# Tuning a nanobody against a bacterial DUF1488 protein

How can a binder grip a surface where opposite charges sit side by side? This site on a bacterial DUF1488 domain-containing protein mixes arginines and acidic residues with small nonpolar patches. Covering a charged group strips away its water, a cost that a binder must repay with well-placed partners and close packing.

Target sequence: MALNFPNPSRSFDAARNGVRFTGHDGLFEVSFLVEAAALAKSESGRPDDPGMDTLDADERREAGALSAFDRQRRSVQDVAREAYSNARHASYVLVSSDFR

Starting nanobody: QVQLQESGGGLVQAGGSLRLSCAASGRIRRIDWMGWYRQAPGKEREFVATIYLSGGTDYADSVKGRFTISRDNAKNTVYLQMNSLKPEDTAVYYCAAQELSGSRVTGGLLENAYWGQGTQVTVSS

Folding the sequences together gives this model.
Amino acid sequence: MALNFPNPSRSFDAARNGVRFTGHDGLFEVSFLVEAAALAKSESGRPDDPGMDTLDADERREAGALSAFDRQRRSVQDVAREAYSNARHASYVLVSSDFR
Amino acid sequence: QVQLQESGGGLVQAGGSLRLSCAASGRIRRIDWMGWYRQAPGKEREFVATIYLSGGTDYADSVKGRFTISRDNAKNTVYLQMNSLKPEDTAVYYCAAQELSGSRVTGGLLENAYWGQGTQVTVSS
Repeated sequence: MALNFPNPSRSFDAARNGVRFTGHDGLFEVSFLVEAAALAKSESGRPDDPGMDTLDADERREAGALSAFDRQRRSVQDVAREAYSNARHASYVLVSSDFR
Repeated sequence: QVQLQESGGGLVQAGGSLRLSCAASGRIRRIDWMGWYRQAPGKEREFVATIYLSGGTDYADSVKGRFTISRDNAKNTVYLQMNSLKPEDTAVYYCAAQELSGSRVTGGLLENAYWGQGTQVTVSS
């Protein structure tokens, strides 16, 4: 039984400029943060989501990062599983170099 | 502050349909997502469906193809159309929503979500 992600909840961490999410290995909760830069690698040239022009700059940064995470969720989870399999920790930071 | 009000629960026979509604009211800055969770007796609350600001959706595997989430942006209301209901769908259904933080307050996680009081869905065999 590997790492599972039954709850799609995620949040933006403005201080770290990344998206936080959690996985579960049985009863154990494992914390992840994926850097916004890692998510941005495959978002080049993509038009803004509807309603983005009504948001202030901080809101746009958050909404953009969350939307990018939602679109890449499966890929991010695969990277998270790989990181978890390589070394067992309670928390992980996924950086740009962790993505192909 | 956001308040969520669910409606549309009830008793239905297996194979039937129900439509749940959740209206958000109060001082709403900007909704990141709205969605549904459910809790059956003796079980933990589980994710059902969500709709994001972008219009994207996500579903629990157990409900894919049977449930559809949608949104009326003018009313800040989300709907859960539940088709082909099974006895195992019996639960209290909770509406949940989370606002964008705007980077003014950091470190908060899922605890910033708003929750409704729940509406009972009972599917008889």

Every structure and outcome below was computed, and none was measured in the laboratory. Each mutant was made from, and compared with, the current lead, meaning the best design up to that point.

## CDR2 and CDR3 near the target's N-terminal segment

The first swap, D58->E in CDR2, raised predicted affinity. The aspartate had rested against target P8 and formed a salt bridge with target R73. Glutamate kept these contacts and also packed against R73, while binder L109 gained contact with target S11. The extra methylene probably let the same charge meet the arginine more comfortably. This mutant became the current lead.

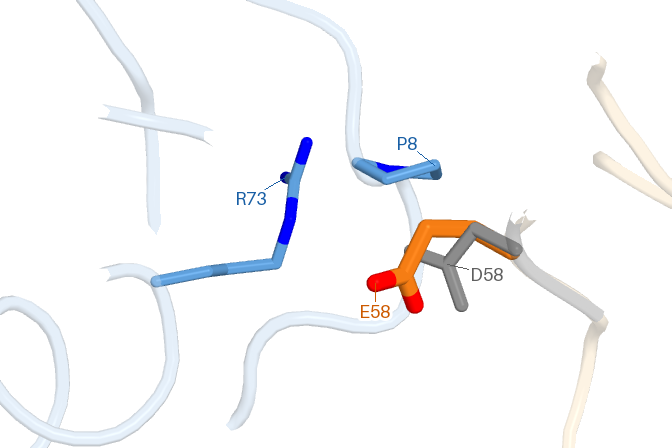
D58->E beside target P8 and R73, with the old side chain in gray, the new one in orange and target residues in blue. These views use one predicted model apiece and draw its polar contacts as dashes; some don't hold up in repeat predictions, and the text doesn't count them.

With L110->F in CDR3, predicted affinity fell. Both side chains lay against target S9, but the neighbouring binder residue L109 lost its contact with target S11. The larger ring may have nudged the loop aside, and leucine stayed.

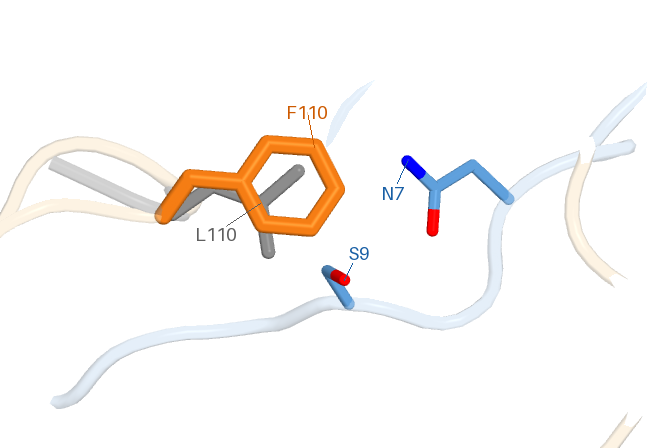
L110->F with target N7 and S9.

G107->Y, also in CDR3, left predicted affinity about level. Tyrosine only grazed target R20, as glycine had, so its ring added little interface. Binder S101 lost a hydrogen bond to target E62 at no evident net cost. The swap was not kept.

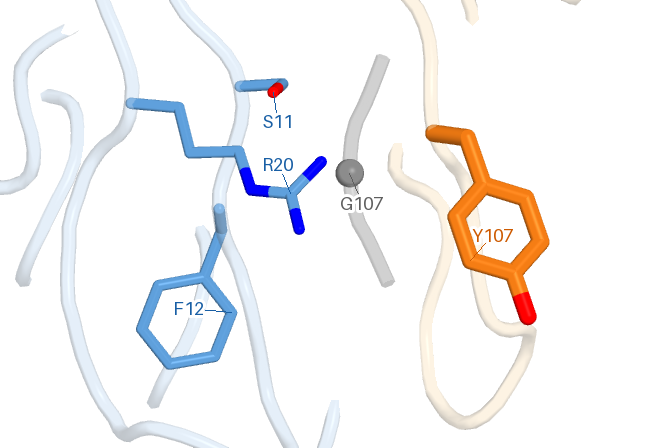
G107->Y near target S11, F12 and R20.

The nearby swap V105->I made little difference to predicted affinity and was set aside. Neither residue touched the target consistently, so the added carbon presumably had nothing to cover.

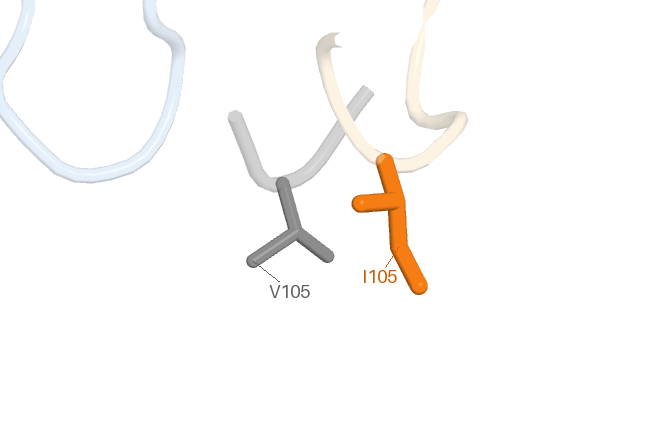
V105->I, with no target residue close enough to be drawn.

## CDR2 opposite target D70 and R71

Predicted affinity rose with G56->I in CDR2. Glycine had made no lasting contact, whereas isoleucine settled against target D70 and R71. Charged residues have nonpolar carbons too, and covering them plausibly helped. Binder Y52 also gained a hydrogen bond to the backbone of target P8. The current lead now carried I56 and E58.

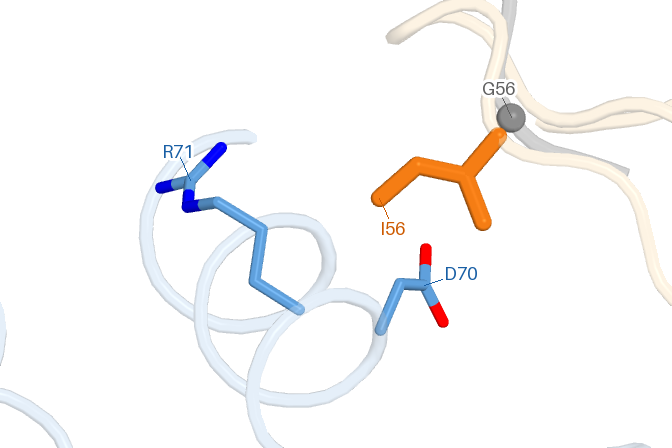
G56->I beside target D70 and R71.

At the same position, I56->S lowered predicted affinity. Serine merely brushed target D70 and gave up the packing against target R71. Isoleucine, which stayed, had outperformed both glycine and serine, suggesting that this spot rewarded nonpolar bulk despite its charged surroundings.

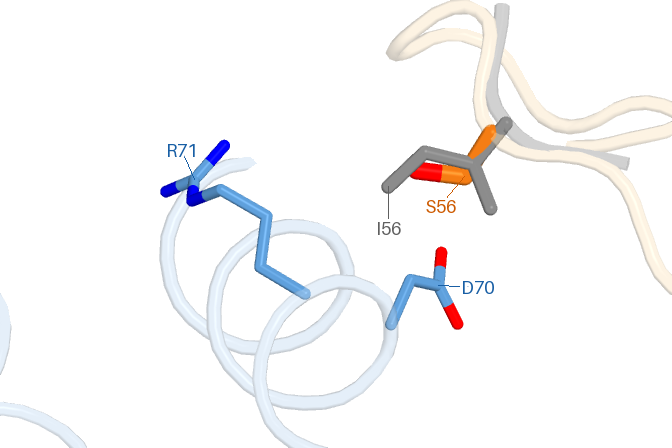
I56->S beside target D70 and R71.

## Around target R10 and the helical surface

The next mutant combined D32->N in CDR1 with L100->K in CDR3, and predicted affinity fell sharply. In the current lead, D32 formed a salt bridge with target R10, and L100 nestled against target L55, E62 and A63. The mutant could not be placed reliably on the target and was dropped. Neutralizing the aspartate or putting a charge into the leucine's niche could each have hurt, but their effects were not separated.

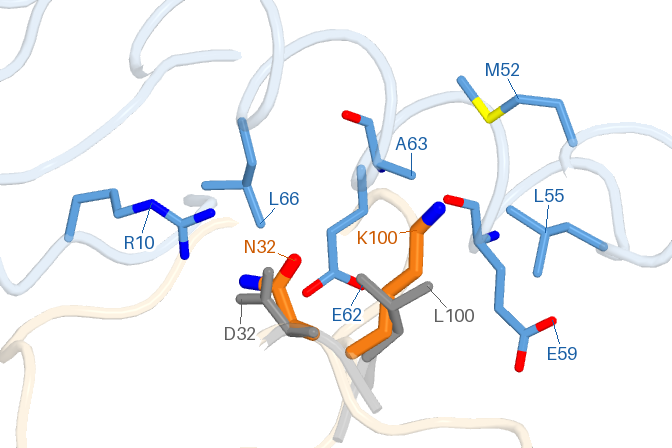
D32->N and L100->K laid onto the current lead's pose, with target residues including R10, L55, E62 and A63.

Y52->H in CDR2 brought a steep fall in predicted affinity. Tyrosine had packed against target R10 and D70 while hydrogen bonding to target R73 and the backbone of target P8. No dependable binding geometry emerged for histidine, whose shorter side chain probably could not span those partners. Tyrosine was retained.

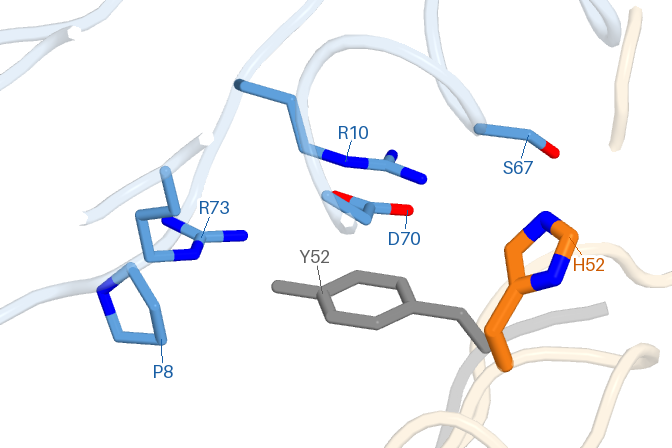
Y52->H laid onto the current lead's pose, among target P8, R10, S67, D70 and R73.

After S54->H, in the same loop, predicted affinity hardly moved. Serine had skimmed target D49 and S67. Histidine packed against both and against target D70, to which it also hydrogen bonded. These added contacts did not explain the flat result, although the cost of dehydrating polar groups may have offset them. Serine stayed.

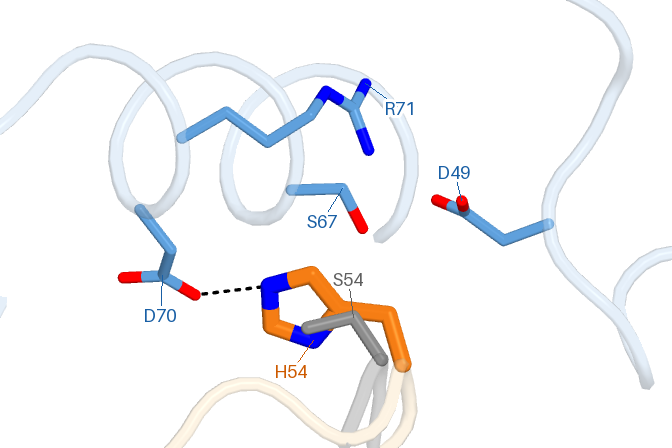
S54->H with target D49, S67, D70 and R71.

Pairing L53->R in CDR2 with G107->H in CDR3 lifted predicted affinity. Leucine had scarcely reached target A63, whereas arginine lay against target L55, and binder R30 gained packing and a salt bridge with target E59. Position 107 lost the backbone hydrogen bond that glycine by then made to target S11, and histidine found no stable partner. The contacts pointed toward R53 as the useful change, but neither swap was tried alone. Both entered the current lead.

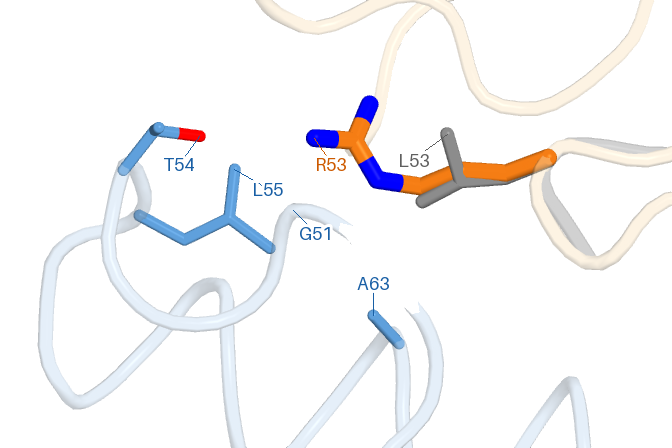
L53->R with target G51, T54, L55 and A63.

L100->Y in CDR3 sent predicted affinity far down and was discarded. Leucine had fitted against target L55, E62 and A63, while the tyrosine mutant had no trustworthy pose. The niche was probably too tight for a long, rigid ring with a polar tip.

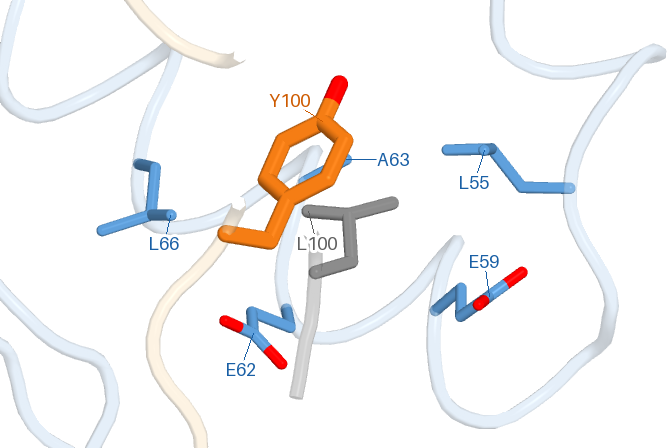
L100->Y laid onto the current lead's pose, near target L55, E59, E62, A63 and L66.

When I56->S and E58->D were made together in CDR2, predicted affinity fell a long way. Serine still lay against target D70 but lost target R71. Aspartate kept the salt bridge to target R73 but no longer packed against it or target P8, and binder Y52 lost its hydrogen bond to the P8 backbone. Given the earlier single swaps, both changes probably contributed. Neither was kept.

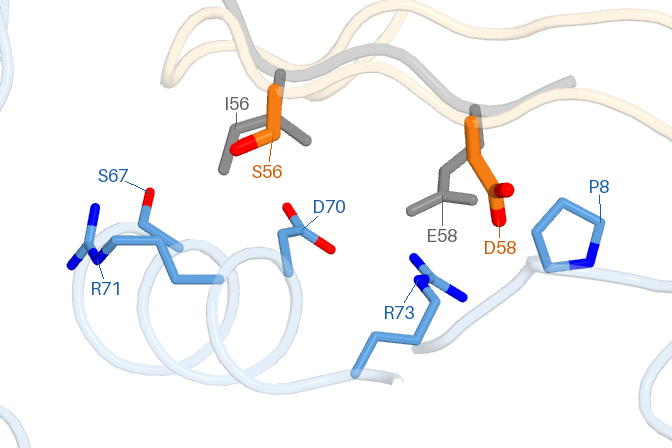
I56->S and E58->D with target P8, S67, D70, R71 and R73.

## Along CDR3 and CDR1

Predicted affinity held roughly steady with the CDR3 pair T106->P and H107->G. Threonine had lightly touched target S11, and proline made similarly faint contact with target F12 and D13. Glycine just reached target S11, where histidine had lacked any regular contact. The result fitted a minor role for H107, though the swaps could have offset each other. The current lead was unchanged.

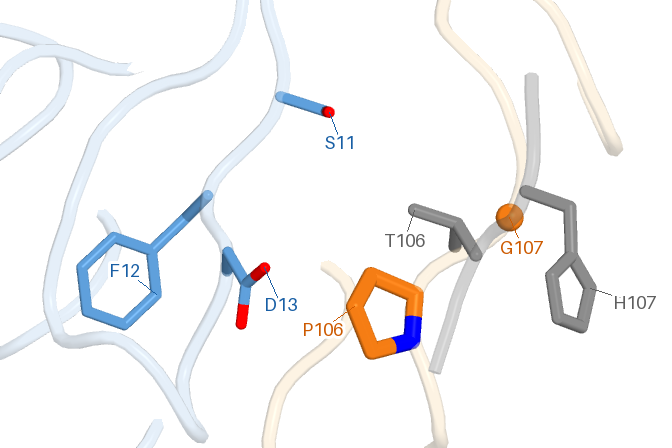
T106->P and H107->G near target S11, F12 and D13.

Reversing a CDR3 charge with E99->R had no clear effect on predicted affinity. Neither side chain engaged the target persistently, which probably explained why either charge was tolerated. Glutamate remained.

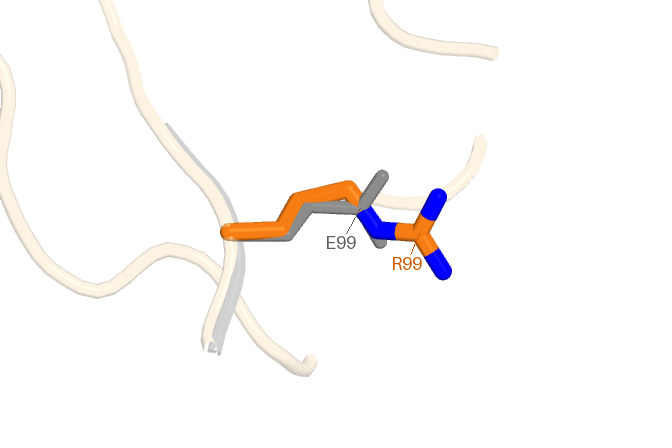
E99->R, with no target residue near enough to be shown.

S101->R in CDR3 left predicted affinity much as it was. The backbone hydrogen bond to target E62 survived, while packing replaced serine's side-chain bond to that residue. Elsewhere, binder F47 met target N7, binder L100 met target E59, and binder R53 hydrogen bonded to the backbone of target G51. These additions brought no clear advantage, and the swap was not adopted.

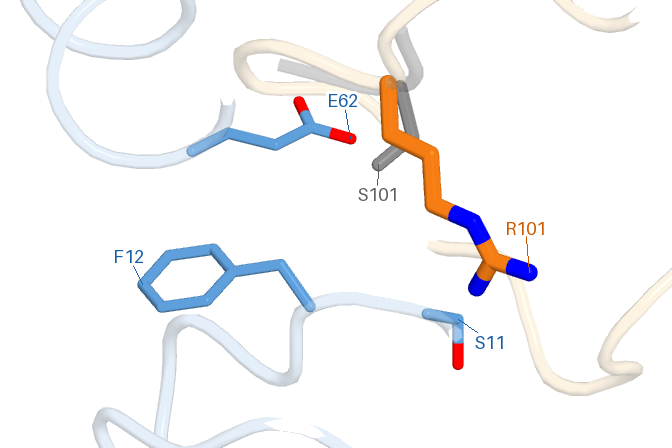
S101->R with target S11, F12 and E62.

With D32->P in CDR1, predicted affinity plunged. Aspartate had paired with target R10, and the proline mutant yielded no convincing complex. Proline removes the charge and also constrains the backbone, so either effect could have been responsible. Aspartate was kept.

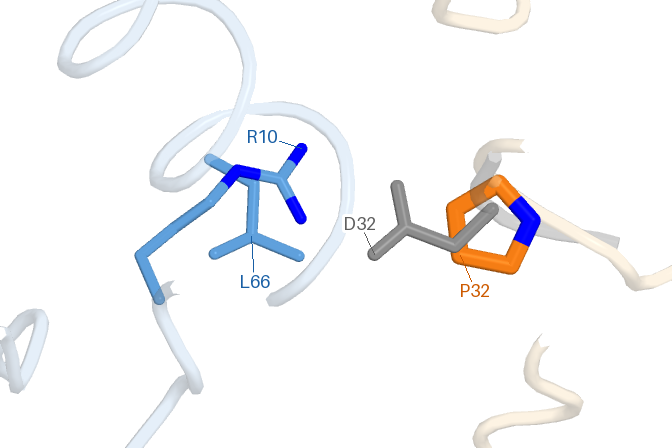
D32->P laid onto the current lead's pose, beside target R10 and L66.

## The interface as a whole

The best design carried L53->R, G56->I, D58->E and G107->H. Its predicted affinity was far above that of the starting nanobody, and its interface was modelled with confidence.

Final sequence: QVQLQESGGGLVQAGGSLRLSCAASGRIRRIDWMGWYRQAPGKEREFVATIYRSGITEYADSVKGRFTISRDNAKNTVYLQMNSLKPEDTAVYYCAAQELSGSRVTHGLLENAYWGQGTQVTVSS

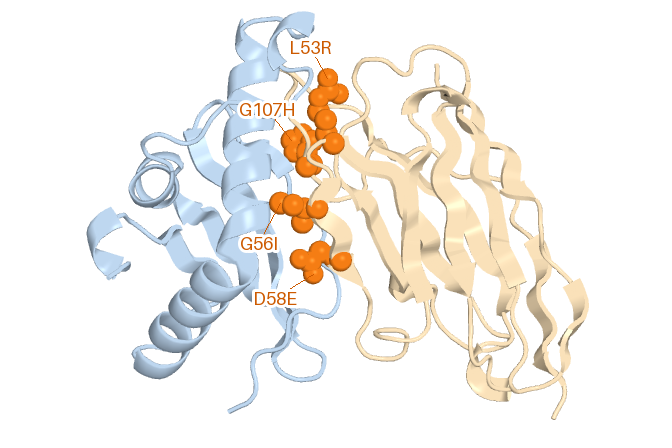
The whole final complex, with the target in pale blue, the binder in pale orange and side chains that differ from the start as orange spheres.

The predictions favored a binder anchored by an acidic D32 facing target R10, a tyrosine at 52 spanning target P8, R10, D70 and R73, and a leucine at 100 against target L55, E62 and A63. Around these, they preferred nonpolar bulk at 56 against target D70 and R71, glutamate's reach at 58 toward target R73 and, less certainly, arginine at 53 beside target L55. The binder's Y37, F47, R30 and L109, along with its backbone at 101 and 102, completed the modelled interface.

The predictions argued against replacing the anchors, shortening the side chains at 56 or 58, or putting phenylalanine at 110. Swaps at binder positions 54, 99, 101 and 105 to 107 showed no clear benefit of their own, even when they added contacts.